Q: The target is a DOMON-like domain-containing protein from Sphingomonadales: MELIPHPAFPPRAIEEIDVEAALARGPSVLRWRVTGGSLAEMPAAPPVRTDGLWQTTCFELFVKLAGGAGYFEFNFAQSGAWAAYGLDGYRSGMAKVALDAPVIESLADGIRVSVDLGGLPAGAWQVGLSAVIEEADGTKSYWALAHGDGQPDFHAPASFALTL

The starting binder is a nanobody: DVQLVESGGGLVQAGGSLRLSCAASGFTVSSDNMYWGRQAPGKGREWVSGGDGKSGGTAYASSVKGRFTISRDNAKNTLYLQMNNLKPEDTALYYCARIVFDRSLGEFSAYWGQGTQVTVSS

A model of the two together, with the target as the first chain:
Amino acid sequence: MELIPHPAFPPRAIEEIDVEAALARGPSVLRWRVTGGSLAEMPAAPPVRTDGLWQTTCFELFVKLAGGAGYFEFNFAQSGAWAAYGLDGYRSGMAKVALDAPVIESLADGIRVSVDLGGLPAGAWQVGLSAVIEEADGTKSYWALAHGDGQPDFHAPASFALTL
Amino acid sequence: DVQLVESGGGLVQAGGSLRLSCAASGFTVSSDNMYWGRQAPGKGREWVSGGDGKSGGTAYASSVKGRFTISRDNAKNTLYLQMNNLKPEDTALYYCARIVFDRSLGEFSAYWGQGTQVTVSS
Repeated sequence: MELIPHPAFPPRAIEEIDVEAALARGPSVLRWRVTGGSLAEMPAAPPVRTDGLWQTTCFELFVKLAGGAGYFEFNFAQSGAWAAYGLDGYRSGMAKVALDAPVIESLADGIRVSVDLGGLPAGAWQVGLSAVIEEADGTKSYWALAHGDGQPDFHAPASFALTL
Repeated sequence: DVQLVESGGGLVQAGGSLRLSCAASGFTVSSDNMYWGRQAPGKGREWVSGGDGKSGGTAYASSVKGRFTISRDNAKNTLYLQMNNLKPEDTALYYCARIVFDRSLGEFSAYWGQGTQVTVSS
């Protein structure tokens, strides 16, 4: 699945971001592949739950039950740091959710993530896949399956463009 | 206070050209992410062109690529959209926007101008 850069934030040298995802209510695997350019060097950090990862290169997964108002947000960094949140509506009621620490493998061109989503509710899932990218020159770009009609917003309903 | 004022719209025959201006005050266009959007009657808003003031990078919707050019004049604090080879399908209200990132909230906000009407006759 190819991600689309938000046109107000053109990438400097990144040409393409592709995501392969095998998602289940259980063990899941994701792979973001970033083609072209050079990512800004990731500061060393412990591979634990960390807030604020979106301030630099960060790969994101959103999961929503079809017909529901609430959803889950997962952030993965090349350092191995991660976050998991539940929301009860658009950007509302954000709280940390229980998640076994994902295994994040940093690759020259992105990451591979192994994560157990067995704690998420059963049902039909609507999924958002996205990335915040900071290039070596400090240029930031915002990539998603789809964007809404305004500013970059990975929480927007339009961004949940993959139905499982 | 932030203000964005668009100008340069009007009525033009197909194949013609227009240059839109977006005069900014209360911030510096050279340092911000800005874009042009448009809305045709009875349709949703559509991205036209965007740019990063720091890197100088630009992007264009496929429907306007090769015909439209976004640029900035930092001395005049103004964003431009040069529109060439205009088509009836380009008829819309054109607006500029400034996008600001709030690092403490992790959210973007967009600030919009009032827009300038472009009408392309057959």

How does it sit on the target?

A: Mostly across two target loops. With residues numbered sequentially along each chain, not by an antibody scheme, binder Asn33, Tyr35, Trp47 and Ala59 meet the target's Pro7 to Pro10 stretch. Binder Arg45, Ala110 and Trp112 meet the Asp149 to Pro152 loop, and Ile99 and Phe108 of CDR3 bridge the two. Binder Phe101 also rests on target Trp54, and binder Glu107 forms a salt bridge with target Arg91. All structures and outcomes here come from computation, not experiment.

Q: The first trial pairs N33M with G106I. Asn33 in CDR1 hydrogen-bonds to the backbone of target Ala8 and lies against Phe9, while Gly106 in CDR3 grazes target Trp54. Does the pair weaken binding?

A: Yes, predicted binding is weaker, so the start remains the running best. The variant has no dependable pose. Losing the asparagine's hydrogen bond may matter, but either replacement could be responsible.

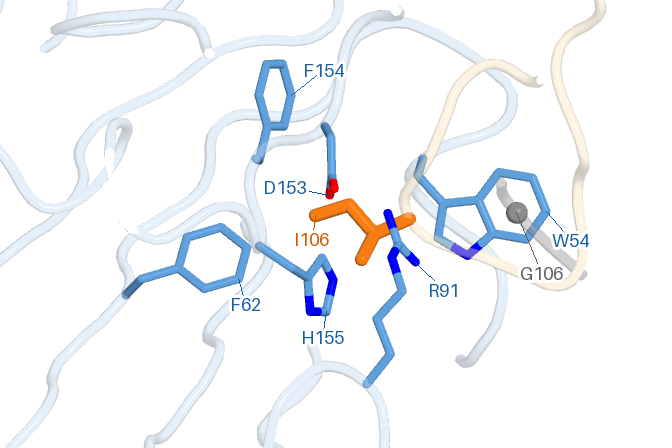
G106I is overlaid on the earlier pose near target Trp54 and Arg91, with the old residue gray, the new one orange and target residues blue. Only one of the repeated predictions is pictured each time, with dashes for its possible hydrogen bonds; the discussion ignores those that don't recur across predictions.

Q: Arg103 in CDR3 sits near target Lys140, another positive charge. What is R103G likely to do to binding?

A: Likely nothing, and it is not kept. Glycine makes no consistent target contact, and binder Ala59 loses touch with target Pro10. Any repulsion relieved seems minor or offset.

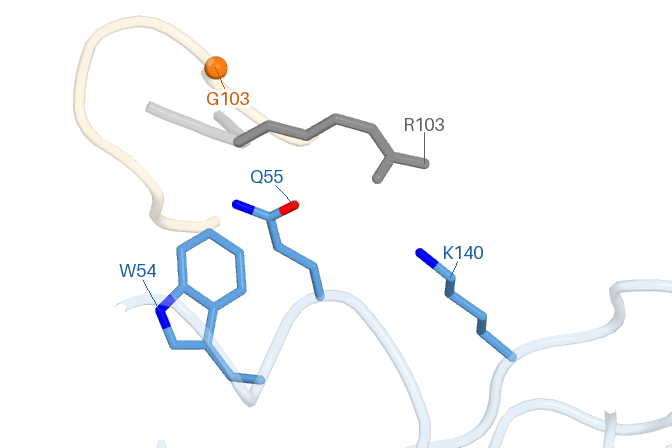
R103G is shown with target Trp54, Gln55 and Lys140.

Q: Binder Phe108 nestles among target Phe9, Tyr142, Gln151 and Pro152, its backbone hydrogen-bonded to Gln151. Is F108S a gain, a loss or neutral?

A: A predicted loss, with no reliable placement. Serine is probably too small and polar to replace a ring lying among aromatic residues and a proline.

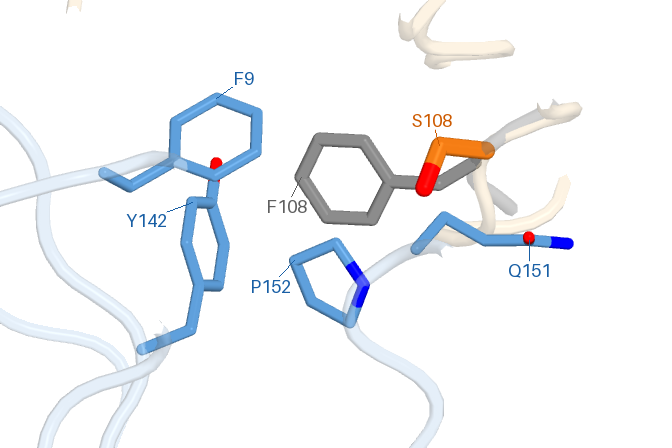
F108S is shown with target Phe9, Tyr142, Gln151 and Pro152.

Q: Suppose G50R and R103W go in together. Gly50 in CDR2 skims target Pro7, Ala8 and Pro10, and binder Arg103 neighbours target Lys140. What happens?

A: Predicted binding decreases. The pose is uncertain, but arginine may lack room so close to the target loop. The tryptophan's share cannot be separated.

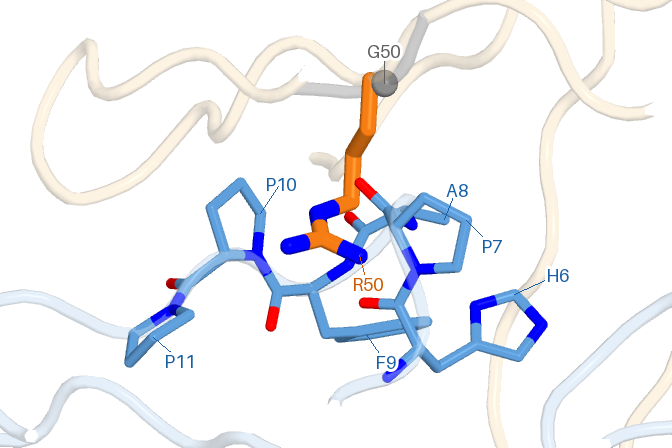
G50R is overlaid on the earlier pose beside target His6 through Pro11.

Q: Gly51 in CDR2 skims those same target residues, Pro7, Ala8 and Pro10, and binder Phe108 spans both loops. Does G51R with F108N make a weaker binder?

A: Yes, weaker in the prediction, and without a settled pose. Removing the ring could suffice, as F108S suggests, though arginine may add crowding.

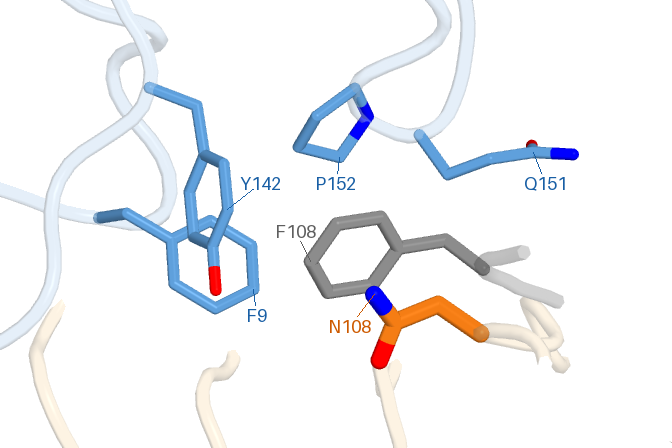
F108N is overlaid on the earlier pose among target Phe9, Tyr142, Gln151 and Pro152.

Q: Ala59 in CDR2 rests on target Pro7 and Pro10, and Ser109 in CDR3 just reaches target Gln151. What are A59I and S109L likely to do?

A: Likely enhance binding greatly, and both join the running best. Ile59 meets the same prolines, while Leu109 stays marginal. Binder Tyr35 and Ala110 gain contact with target Gly150, Tyr35 also hydrogen-bonding to its backbone, and binder Ile99 loses target Pro152. Isoleucine plausibly covers the nonpolar proline rings more fully, but neither replacement is tested alone.

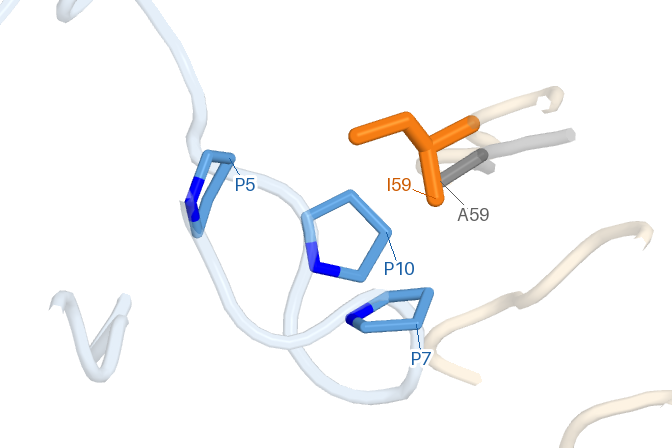
A59I is shown with target Pro5, Pro7 and Pro10.

Q: In CDR2, Asp52 brushes target Ala8 and Pro10, and Gly57 brushes Pro10. How would you label D52T with G57E: gain, loss or neutral?

A: A large predicted loss. No trustworthy pose emerges, and such faint original contacts do not explain the drop.

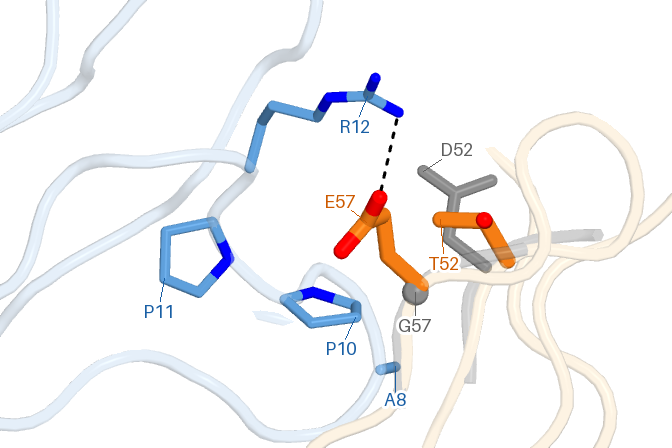
G57E and D52T are shown with target Ala8, Pro10, Pro11 and Arg12.

Q: Say G51I comes with I59A. Binder Gly51 lies lightly against target Pro7, Ala8 and Pro10, and binder Ile59 covers both prolines. What happens to binding?

A: It falls sharply in the prediction, leaving the pose unresolved. Returning to alanine probably gives up proline coverage, and position 51 may have little room for a side chain.

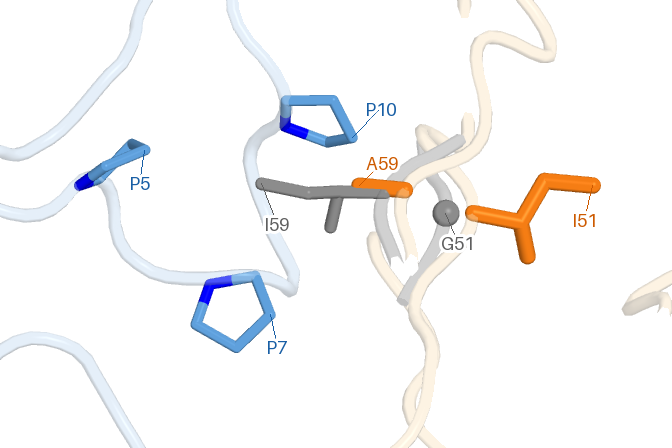
I59A and G51I are overlaid on the earlier pose near target Pro5, Pro7 and Pro10.

Q: Binder Ile99 now contacts target Ala8, Phe9 and Gln151. Does I99L weaken binding?

A: Yes, predicted binding is far weaker, with no clear placement. Leucine matches isoleucine in size and greasiness but branches farther from the backbone, so the space between the loops seems to demand a particular shape.

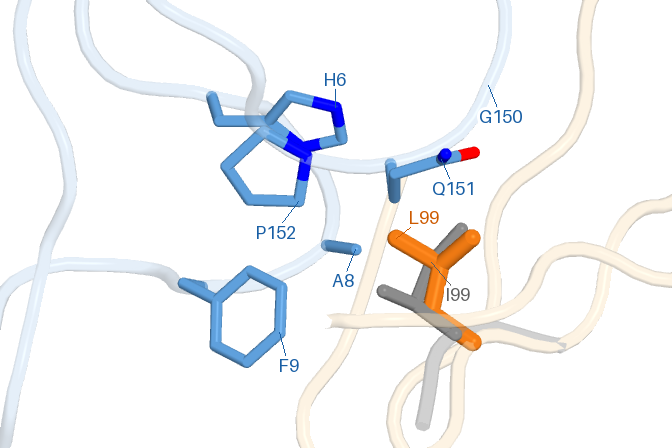
I99L is shown with target Ala8, Phe9, Gly150 and Gln151.

Q: Binder Leu109 only grazes target Gln151. What is L109I likely to do?

A: Likely nothing, so leucine stays. Isoleucine makes the same glancing contact, suggesting that branching matters little at this edge of the interface.

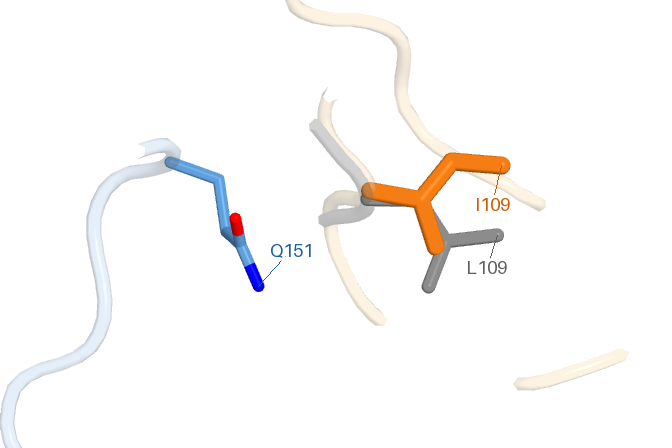
L109I is shown beside target Gln151.

Q: And L109F, from that same light touch on Gln151: gain, loss or neutral?

A: Neutral as modelled, and not carried forward. The ring hardly engages Gln151. The backbone of binder Ala110 gains a hydrogen bond to that target residue, without evident benefit.

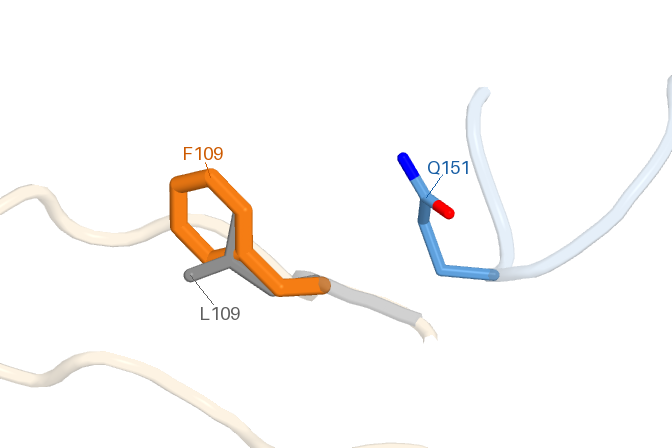
L109F is shown beside target Gln151.

Q: Consider T58M with F108Q. Thr58 in CDR2 just reaches target Pro10, and binder Phe108 sits among target Phe9, Tyr142, Gln151 and Pro152. What happens?

A: Computed binding drops steeply, and the pose is unreliable. This fits the other polar replacements of Phe108, although methionine may contribute.

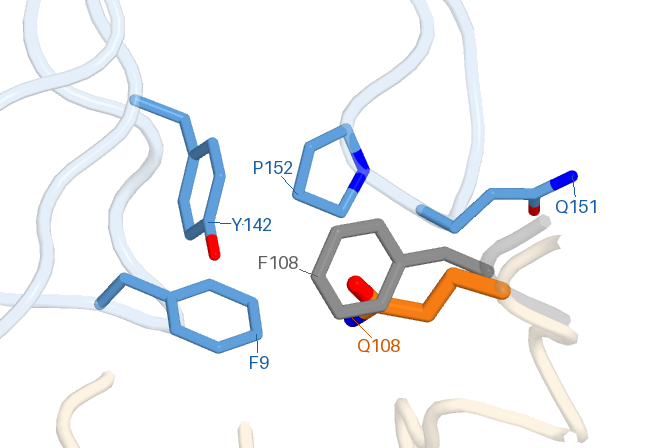
F108Q is overlaid on the earlier pose among target Phe9, Tyr142, Gln151 and Pro152.

Q: Ala110 in CDR3 lies against target Gly150 and Gln151. Does A110E make a weaker binder?

A: Yes, it is expected to be much weaker. Without a firm pose the reason is an inference: glutamate may be too long for this close approach, and it could bring negative charge near target Asp149.

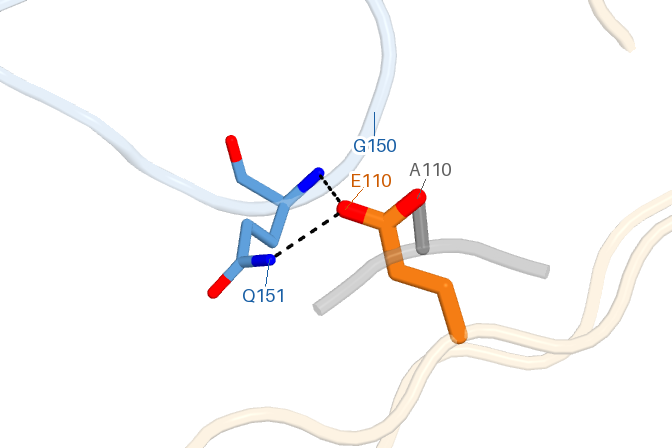
A110E is shown with target Gly150 and Gln151.

Q: Binder Asn33 contacts target Ala8 and Phe9 and hydrogen-bonds to the Ala8 backbone, while binder Thr58 skims target Pro10. What are N33Q and T58E likely to do?

A: Likely diminish binding greatly, with no convincing pose. Glutamine keeps the amide, but its extra carbon may misplace the hydrogen bond. The new charge at position 58 could also hurt.

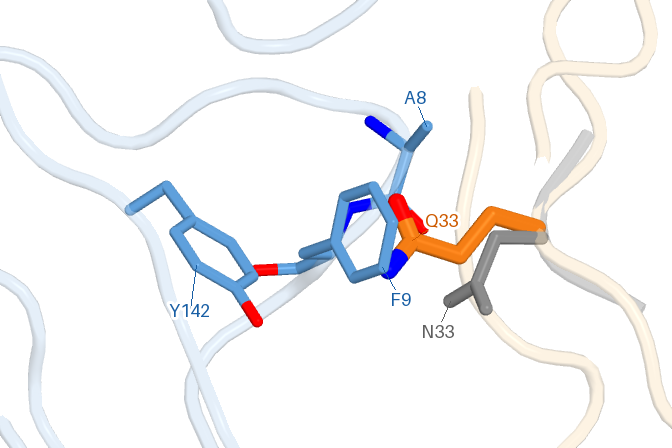
N33Q is overlaid on the earlier pose near target Ala8, Phe9 and Tyr142.

Q: Ser55 in CDR2 brushes target Arg12 and Thr139, and binder Ala110 rests on target Gly150 and Gln151. Is S55T with A110S a gain, a loss or neutral?

A: A predicted gain, and both enter the running best. Ser110 stays against Gly150 and hydrogen-bonds to Gln151, Thr55 only grazes Thr139, and binder Ile99 picks up Gly150. A small hydroxyl-bearing side chain may add a polar bond without crowding, though the credit belongs to the pair.

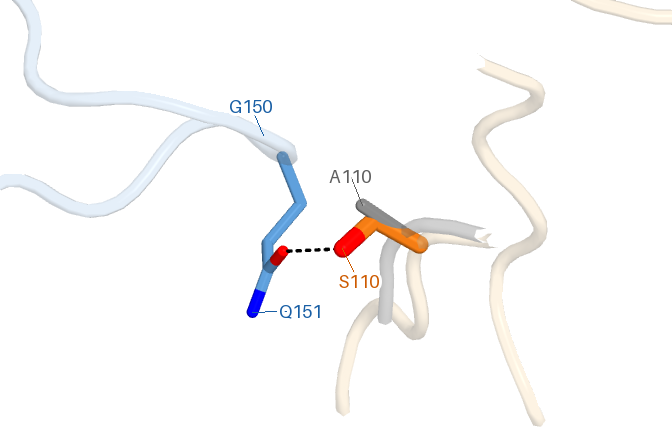
A110S is shown with target Gly150 and Gln151.

Q: Suppose N33I accompanies G57Y. Binder Asn33 still holds the target's Ala8 backbone and touches Phe9, and binder Gly57 scarcely meets target Pro10. What happens?

A: Predicted binding decreases greatly, and no pose is dependable. Isoleucine's side chain cannot make the asparagine's hydrogen bond, a plausible cause, but the tyrosine's effect is unknown.

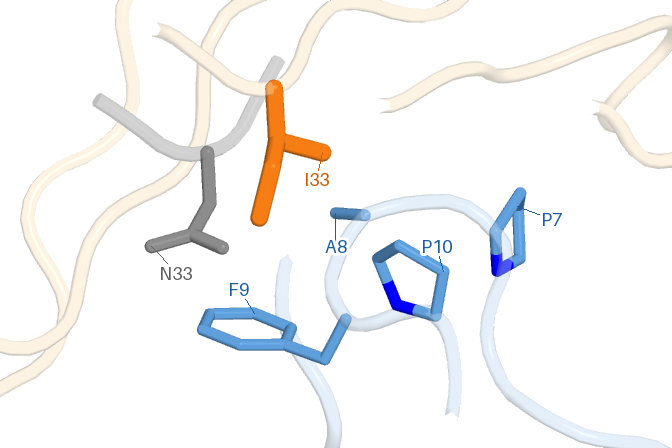
N33I is shown with target Pro7, Ala8, Phe9 and Pro10.

Q: G57L alone replaces that glycine at the fringe of target Pro10. Does it weaken binding?

A: No, predicted binding is stronger, and it becomes the running best. Leu57 lies against target Pro10 and Arg12, probably extending the nonpolar cover over this loop. Position 57 evidently has room, so the losses involving glutamate and tyrosine may reflect their chemistry or their partner replacements.

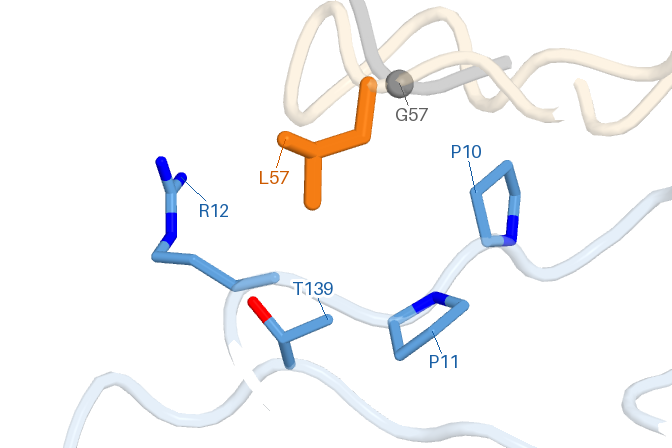
G57L is shown with target Pro10, Pro11, Arg12 and Thr139.

Q: Which design is best overall?

A: The one carrying S55T, G57L, A59I, S109L and A110S. It has a confidently modelled interface and is predicted to bind far better than the start: DVQLVESGGGLVQAGGSLRLSCAASGFTVSSDNMYWGRQAPGKGREWVSGGDGKTGLTIYASSVKGRFTISRDNAKNTLYLQMNNLKPEDTALYYCARIVFDRSLGEFLSYWGQGTQVTVSS

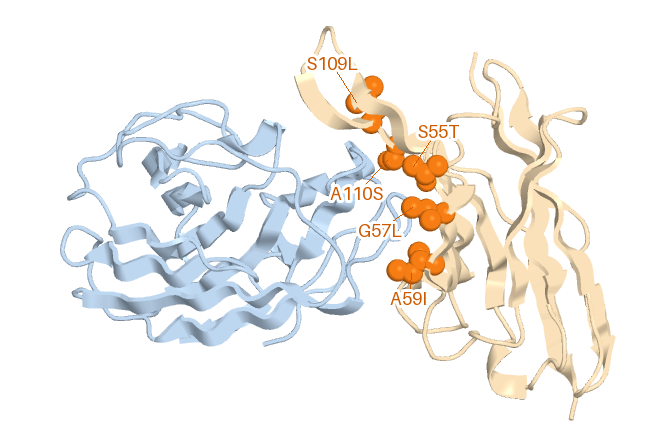
The whole final complex shows the target in pale blue and the binder in pale orange, with side chains that differ from the start as orange spheres.

Q: What does this target want from a binder?

A: The predictions favor a binder that grips both loops. Between them, they favor an aromatic ring at binder position 108 and isoleucine's particular shape at 99. Along the proline-rich loop, they favor sizeable aliphatic side chains: Ile59 over target Pro5, Pro7 and Pro10, and Leu57 over target Pro10 and Arg12.

The favored polar contacts are hydrogen bonds from binder Asn33 to the target's Ala8 backbone, Tyr35 to its Gly150 backbone and a small Ser110 to its Gln151. Framework residues Arg45, Trp47 and Trp112 complete the surface, though no trial varies them. Binder position 109 accepts several hydrophobic side chains, and Arg103 seems dispensable.

The predictions disfavor polar residues at binder position 108, leucine at 99 and glutamate at 110. Less certainly, because the evidence comes from paired replacements, they also disfavor replacing Asn33, Asp52 or Thr58, or adding bulk at Gly50 and Gly51.